# Tuning a minibinder against a Knr4/Smi1-like protein

The starting design is a 68-residue minibinder that rests its second and third helices on a Knr4/Smi1-like domain-containing protein from Gammaproteobacteria. All structures and binding effects here are computed, not measured.

Target sequence: MSKDISELCAKIKWKPIDTDYGATKESYLSSNEELIAIERFLQAKLPDDYLWFMKNVGRRLIDDRRINIKLNGVSLSFLDWFRDAIDVLTFTQMASEKEDKMQTSFNLVVISSSISHDEVLLDVSAGHYGNIWFKHHNPKWRQKFSENPEGLVLIANSFTDLFSKIVNNHSPGEIDFNFDDDDEII

Starting binder: SLNREEIDQKIKEAVERVVQVKKETGDFSLVYAKLMEEFYSIFGQAADEDEEYVIEKLNGILRVELRK

Here is the predicted structure of the unmutated complex.
């Protein structure tokens, strides 16, 4: 691997931590116990680069919302919070309670989303291990651009690869007022 | 709709109940189920302009208290 996840994350300008109520950076990091709980629910190991991120970077927002990443026709503009284990466990259980677990070849963790409720997903299935998928919120977009019944489009082959692409496409200090990137396809 | 002082009080009480579930059960599934129940209860009583406030404050206090 030509770049380390820690080196890539160091190149990102993160939104400062809210310190209200005594919170610190450590308050937003995931513990080993919490990460094991995720692995137990998934019946799969999480990749080492994602585990490192969860333990060392945590629940954070990229400060500059002018990220406009186009990967295979996917726009990752206005990416929302990267999730910590509390978020992951909370949203994973909510999905399980509302629907039957999908009987598919995928094993997915939602690691982030967009403000339009698109999803960025890490796959820990044996057949796709480490792949990063994008699921657009609009069913018509998914029907047009996804080649699988789950509506997924591959955007990276690992968590580290995703961050390499974020770093290479991040343009801090410039304001992009064009909010229509998602609408170009729809 | 709840005012911000009422929101603060309900968040504090909700987090206490979530922490108690962790102490009694040690079961993350039960902790997170309780958290979602408490969140939707408060969120449903808050005015639309206070939704971000509820989200940010609950997430902060919860993380401080659960990760002690």
């Amino acid at each position: 691997m030509s770049k380390d996840i820690s080196e890539l994350c160091a190149k990102i300008k993160w939104k400062p931590i809210d310190t209200d109520y005594g919170a610190t950076k450590e308050s937003y990091l995931s513990s080993n116990e919490e990460l094991i709980a995720i692995e137990r629910f998934l019946q799969a190991k999480l990749p080492d680069d994602y585990l490192w991120f969860m333990k060392n970077v945590g629940r954070r927002l990229i400060d500059d919302r002018r990220i406009n990443i186009k990967l295979n026709g996917v726009s990752l503009s206005f990416l929302d919070w990267f999730r910590d284990a509390i978020d992951v466990l909370t949203f994973t259980q909510m999905a399980s309670e509302k629907e039957d677990k999908m009987q598919t070849s995928f094993n997915l963790v939602v690691i982030s989303s967009s403000i339009s409720h698109d999803e960025v997903l890490l796959d820990v299935s044996a057949g796709h291990y480490g792949n990063i998928w994008f699921k657009h919120h609009n069913p018509k977009w998914r029907q047009k651009f996804s080649e699988n019944p789950e509506g997924l489009v591959l955007i990276a082959n690992s968590f580290t690869d995703l961050f390499s692409k974020i770093v290479n496409n991040h343009s801090p200090g410039e304001i992009d007022f064009n909010f229509d990137d998602d609408d170009e396809i729809i | 709709s709840l005012n911000r002082e009422e929101i603060d009080q309900k968040i504090k009480e909700a987090v206490e109940r979530v922490v108690q579930v962790k102490k009694e059960t040690g079961d993350f599934s039960l902790v997170y189920a309780k958290l979602m129940e408490e969140f939707y209860s408060i969120f449903g009583q808050a005015a639309d302009e206070d939704e971000e406030y509820v989200i940010e404050k609950l997430n902060g206090i919860l993380r401080v208290e659960l990760r002690k």

On binder helix 2, F28 lies against target E33, E34 and A37, Y32 against target I86, L89 and T90, and M36 against target T90 and M94. On helix 3, K57 and I61 meet target Y21, V64 meets target A23, and R63 and R67 reach acidic side chains.

Each trial alters the parent, meaning the best design so far. Residues belong to the binder unless marked as the target's.

## Trial 1: R63→L and L66→M

How does this variant compare with the parent in affinity?

Result: It is predicted to fall far short. R63 forms salt bridges with target D84 and D87, which leucine cannot do, while L66 only grazes target I86. The variant has no reliable placement, so lost charge pairing is only a plausible cause.

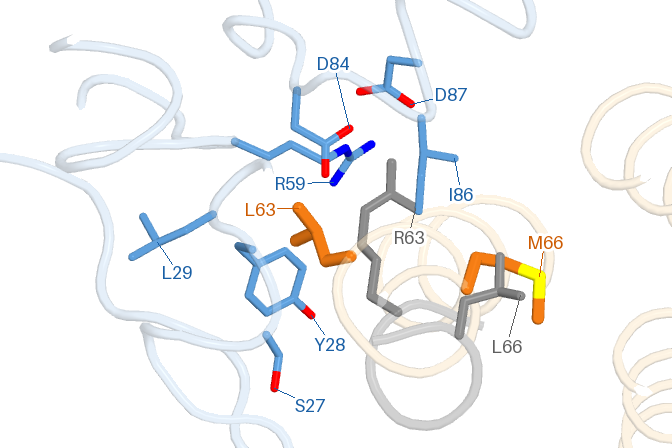
R63→L and L66→M on the parent's pose near target D84, I86 and D87, with old side chains gray, new ones orange and target residues blue. The close-ups each come from a single predicted structure, whose polar contacts are dashed; the text goes by what most predictions agree on, which may be fewer bonds.

## Trial 2: M36→V and E56→Y

How do these substitutions alter the interaction?

Result: The modelled interaction is greatly diminished, and its geometry is uncertain. Valine is shorter and less suited to helices than methionine, so it may miss target T90 and M94. E56 has no lasting target contact, but its replacement could also matter.

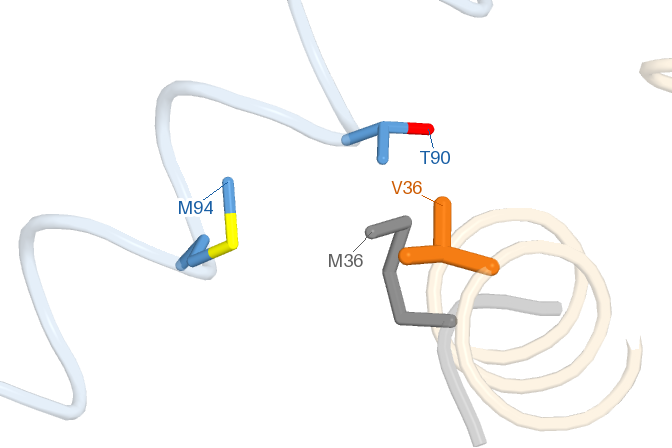
M36→V on the parent's pose beside target T90 and M94.

## Trial 3: R63→D and V64→I

Does this pair make the binder stick better?

Result: No, predicted binding is far worse, with no convincing fit. Aspartate would face target D84 and D87 with a repelling charge, and isoleucine adds bulk where V64 meets target A23.

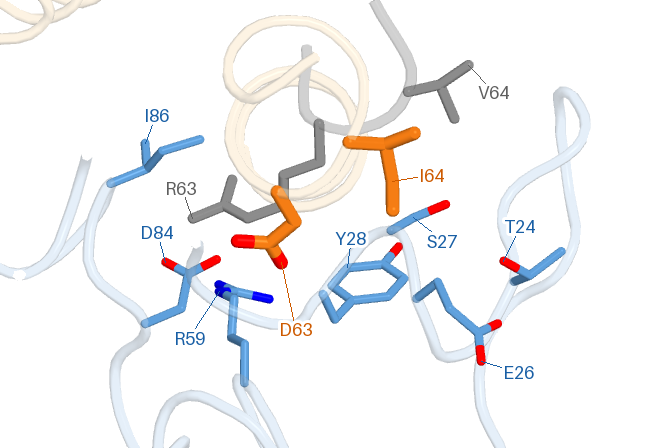
R63→D and V64→I on the parent's pose near target Y28, R59 and D84.

## Trial 4: R63→K and R67→P

Do these changes give the target a stronger partner?

Result: No, a much weaker one is predicted, without a dependable pose. Lysine keeps the charge at 63 but offers fewer hydrogen bonds. R67 bonds to the backbone of target S27 and L29 and pairs with target E34 and D84; proline can do neither and may distort the helix.

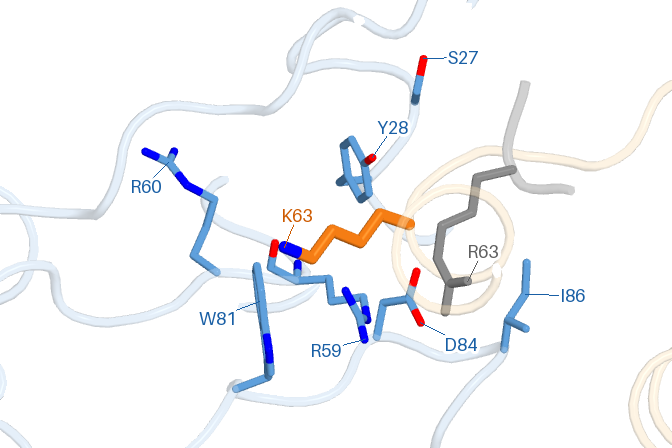
R63→K on the parent's pose near target Y28, R59 and D84.

## Trial 5: R63→Q and V64→L

Is this variant at least as good as the parent?

Result: No, its computed binding falls short. The binder sits differently, with Q63 against target S27 and L64 against target Y21. Losing the salt bridges to target D84 and D87 may underlie both the move and the decline.

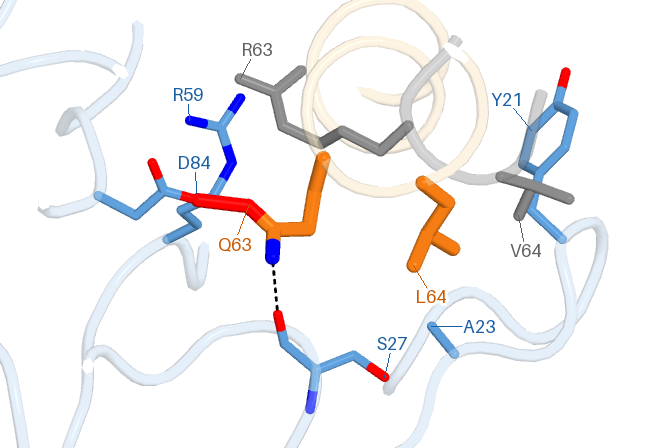
R63→Q and V64→L near target Y21 and S27, with the parent laid onto the variant's pose.

## Trial 6: Y32→L and F39→L

Is this variant expected to keep, gain or lose binding?

Result: It is expected to gain a great deal, and becomes the parent. L32 keeps only target L89 among the tyrosine's partners, while L39 brushes target T90 where F39 had no stable contact. R63 leaves target I86, but M36 gains target Q93, and Y40 rests on and hydrogen-bonds to target E97. Smaller side chains may let helix 2 settle better, though neither substitution is tested alone.

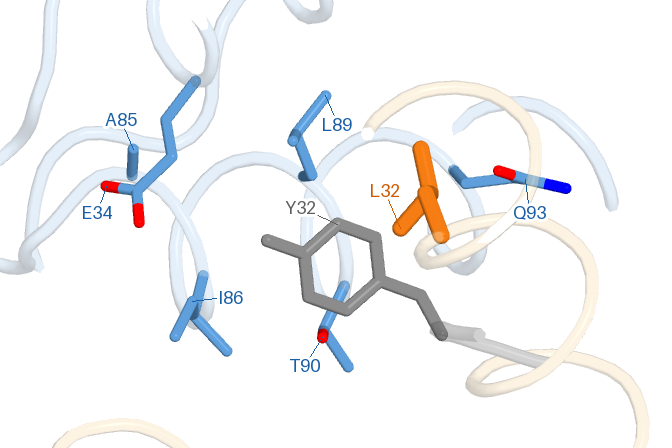
Y32→L beside target I86, L89 and T90.

## Trial 7: F28→M and I61→K

How does this variant's affinity compare with the new parent's?

Result: It is predicted to be far lower, and the binder's placement is unclear. A flexible chain replaces the ring lying on target E34, A37 and L89, and a charge replaces the hydrophobic contact with target Y21. Either could loosen the fit.

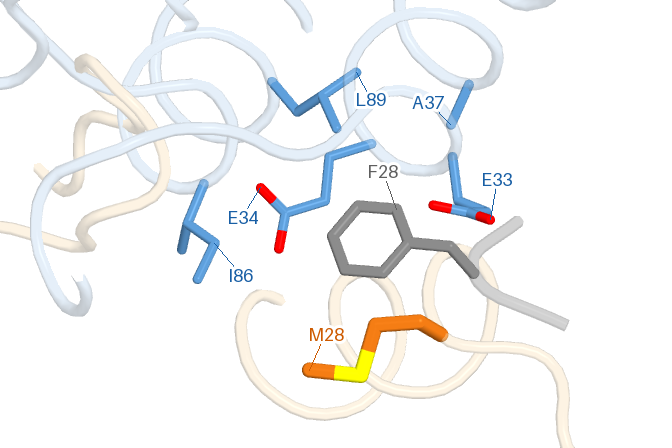
F28→M on the parent's pose near target E34, A37 and L89.

## Trial 8: I61→M and R63→Y

What do these substitutions do to the interaction?

Result: The computed interaction is sharply diminished. M61 still meets target Y21, and Y63 lies against target Y28 and I86 while hydrogen-bonding to target R59 and D87. Both of the arginine's salt bridges are gone, however, suggesting that neutral contacts cannot replace charge here.

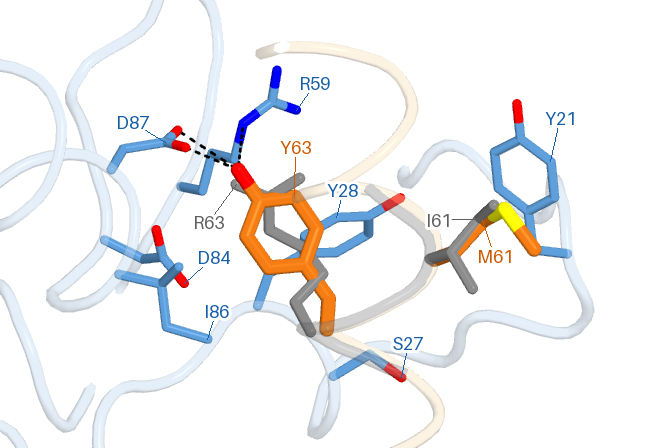
I61→M and R63→Y among target Y21, R59, D84 and D87.

## Trial 9: F28→N and I61→G

Does the binder hold on better with these changes?

Result: No, modelled binding is much worse, and no trustworthy pose emerges. Small, polar asparagine probably cannot cover target A37 and L89 as phenylalanine does. Glycine offers target Y21 no side chain and tends to weaken helices.

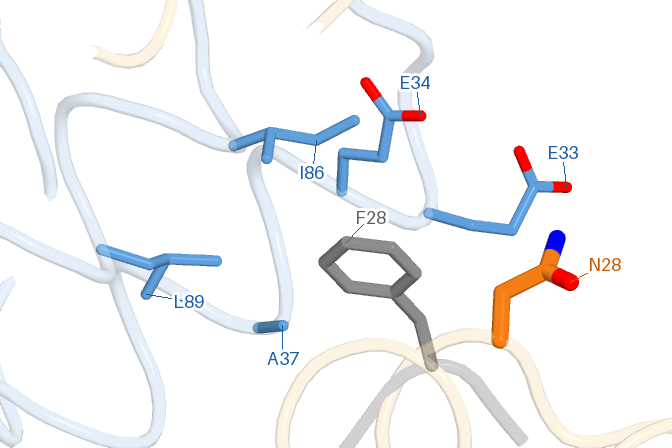
F28→N on the parent's pose near target E34, A37 and L89.

## Trial 10: L39→F and I61→V

Is this variant a stronger partner for the target?

Result: No, it is predicted to be far weaker. V61 still meets target Y21, but F39 loses the light touch on target T90. Although L32 gains target Q93 and R63 regains target I86, the M36 and Y40 contacts acquired in trial 6 vanish. That reversal suggests phenylalanine at 39 hinders helix 2, though valine may contribute.

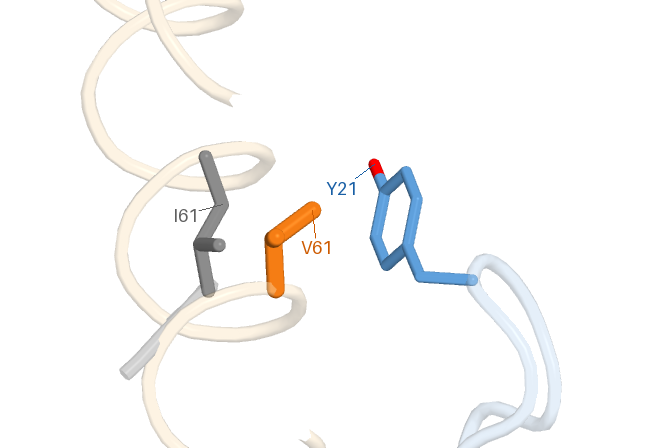
I61→V beside target Y21.

## Trial 11: Y40→T and L66→K

Does this pair clear the bar set by the parent?

Result: No, predicted binding falls far below it, with no assured placement. Threonine is probably too short to keep the hydrogen bond from Y40 to target E97, and lysine brings a charge near hydrophobic target I86, which L66 skims.

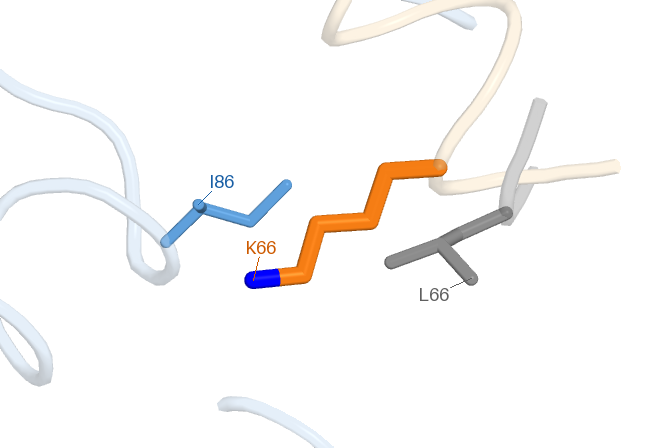
L66→K beside target I86.

## Trial 12: L32→Y and L39→R

Should we expect binding to hold, rise or fall?

Result: It is predicted to rise, and this variant becomes the parent. Y32 extends beyond target L89 to target T90 and Q93. Y32, R39 and Y40 all hydrogen-bond to target Q93, whose amide can both donate and accept, and D27 gains a salt bridge to target R40. These gains apparently outweigh the packing that M36, Y40 and F43 lose on target T90, E97 and M94, respectively.

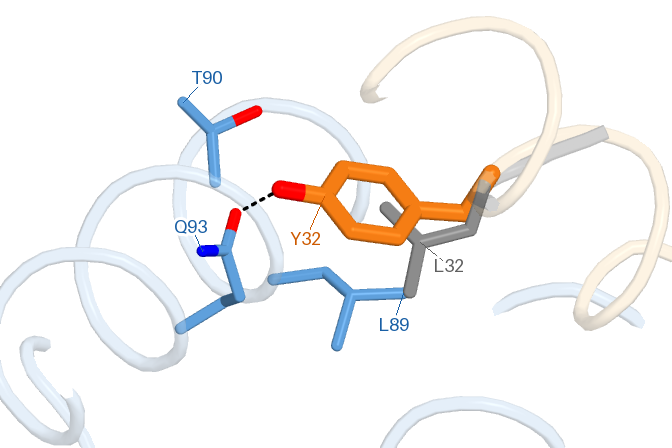
L32→Y beside target L89, T90 and Q93.

## Trial 13: D27→V and V64→G

Where does this variant stand against the new parent in affinity?

Result: It is predicted to trail far behind, with its pose unresolved. Valine cannot keep the salt bridge from loop residue D27 to target R40, and glycine removes the side chain resting on target Y21, G22 and A23. Either loss could be responsible.

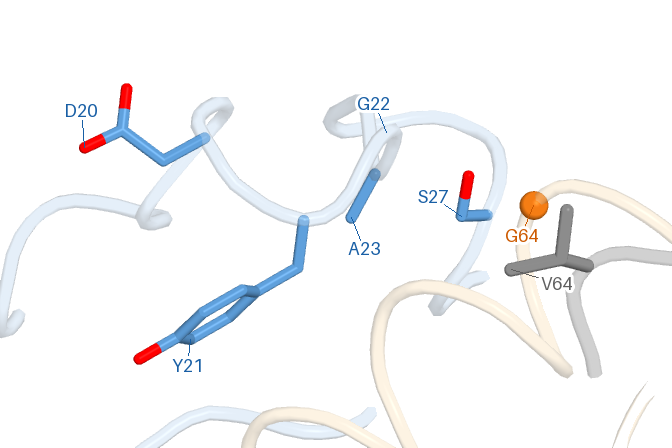
V64→G beside target Y21, G22 and A23.

## Trial 14: R63→W and R67→L

How does the interaction respond to this pair?

Result: It is greatly diminished in the prediction, which yields no reliable arrangement. Neither replacement can reproduce the arginines' salt bridges to target E34, D84 and D87, probably leaving that acidic patch poorly matched.

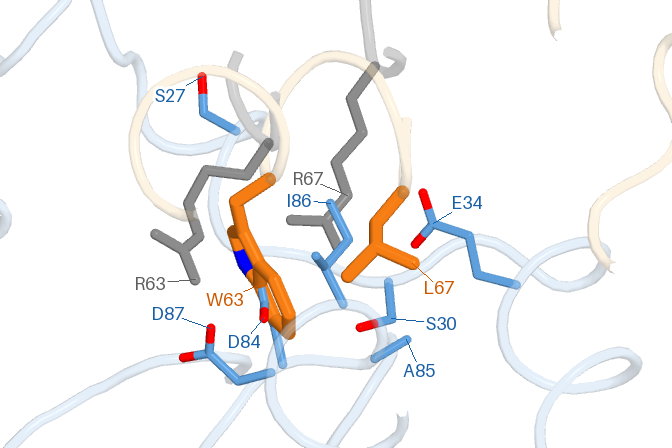
R63→W and R67→L on the parent's pose near target E34, D84 and D87.

## Trial 15: Y40→F and I61→A

Do these substitutions improve the binder's grip?

Result: No, computed binding is far worse. Lacking the hydroxyl, F40 loses the hydrogen bonds to target Q93 and E97 and only grazes the latter. Both A61 and K57 lose hold of target Y21. New hydrogen bonds, from S29 to target R40 and from Y32 and R39 to target T90, apparently do not compensate.

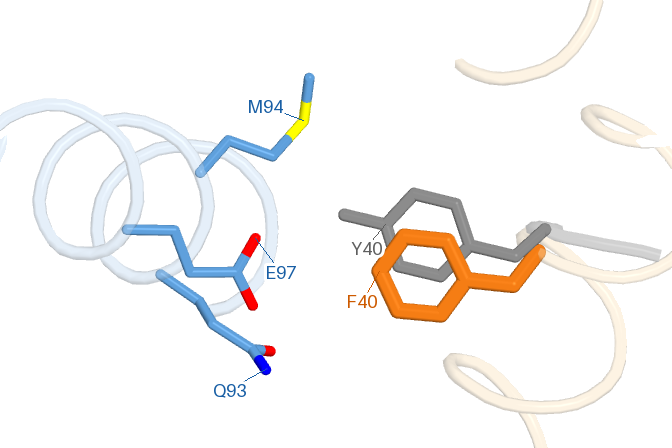
Y40→F beside target Q93, M94 and E97.

## Trial 16: R39→P and R67→L

Does the target find a stronger partner in this variant?

Result: No, a far weaker one is predicted, and its position is uncertain. Proline cannot keep the hydrogen bond to target Q93 and may kink helix 2. Leucine lacks the groups with which R67 holds the target's backbone and acidic side chains.

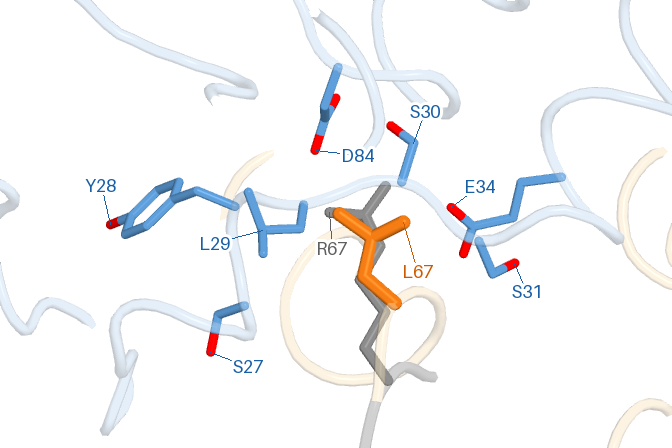
R67→L on the parent's pose near target S27, L29, E34 and D84.

## Trial 17: R39→H and N59→D

Does this variant at least match the parent?

Result: No, its predicted binding falls far short, and the pose shifts. H39 loses the bond to target Q93. N59 touches target I86 and hydrogen-bonds to target D87 and T90, whereas D59 pairs with target R59 instead, perhaps repelled by target D87. The D27 salt bridge and the Y32 hydrogen bond also disappear.

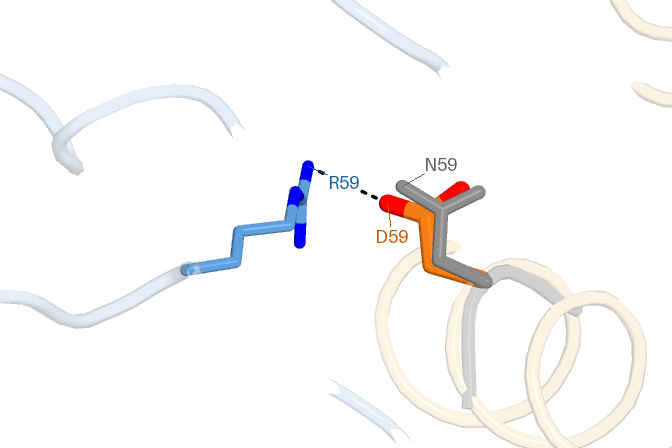
N59→D beside target R59, with the parent laid onto the variant's pose.

## The best design and what the target wants

The best design is the variant from trial 12: SLNREEIDQKIKEAVERVVQVKKETGDFSLVYAKLMEERYSIFGQAADEDEEYVIEKLNGILRVELRK

Because position 32 returns to tyrosine, it differs from the start only by F39→R. That substitution therefore accounts for its large predicted advantage over the start.

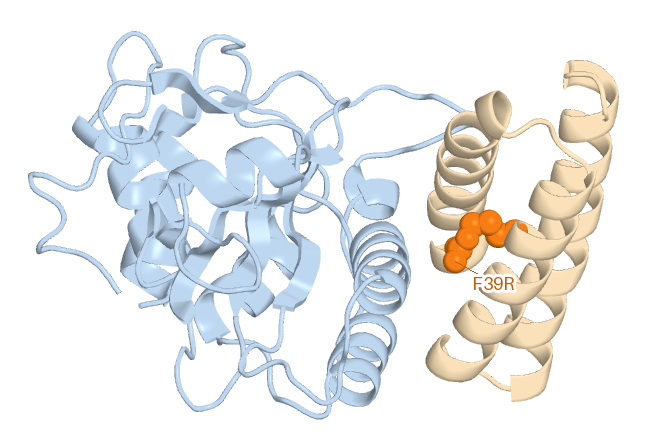
The final complex, with the target pale blue, the binder pale orange and the F39→R side chain as orange spheres.

On helix 3, the predictions favor arginines at 63 and 67 facing target E34, D84 and D87, a neutral amide at 59 beside target D87 and T90, and branched hydrophobic I61 and V64 on the target loop around Y21.

On helix 2, they favor an aromatic ring at 28 over target A37 and L89, a long hydrophobic side chain at 36, and hydrogen bonding from Y32, R39 and Y40 around target Q93 and E97. In the preceding loop, acidic D27 complements target R40.

Most of these preferences are inferred from paired substitutions. With that caution, the predictions argue against phenylalanine at 39, removing or reversing the charges at 63 and 67, shrinking the hydrophobic contacts at 61 and 64, and putting proline or glycine in the interface helices.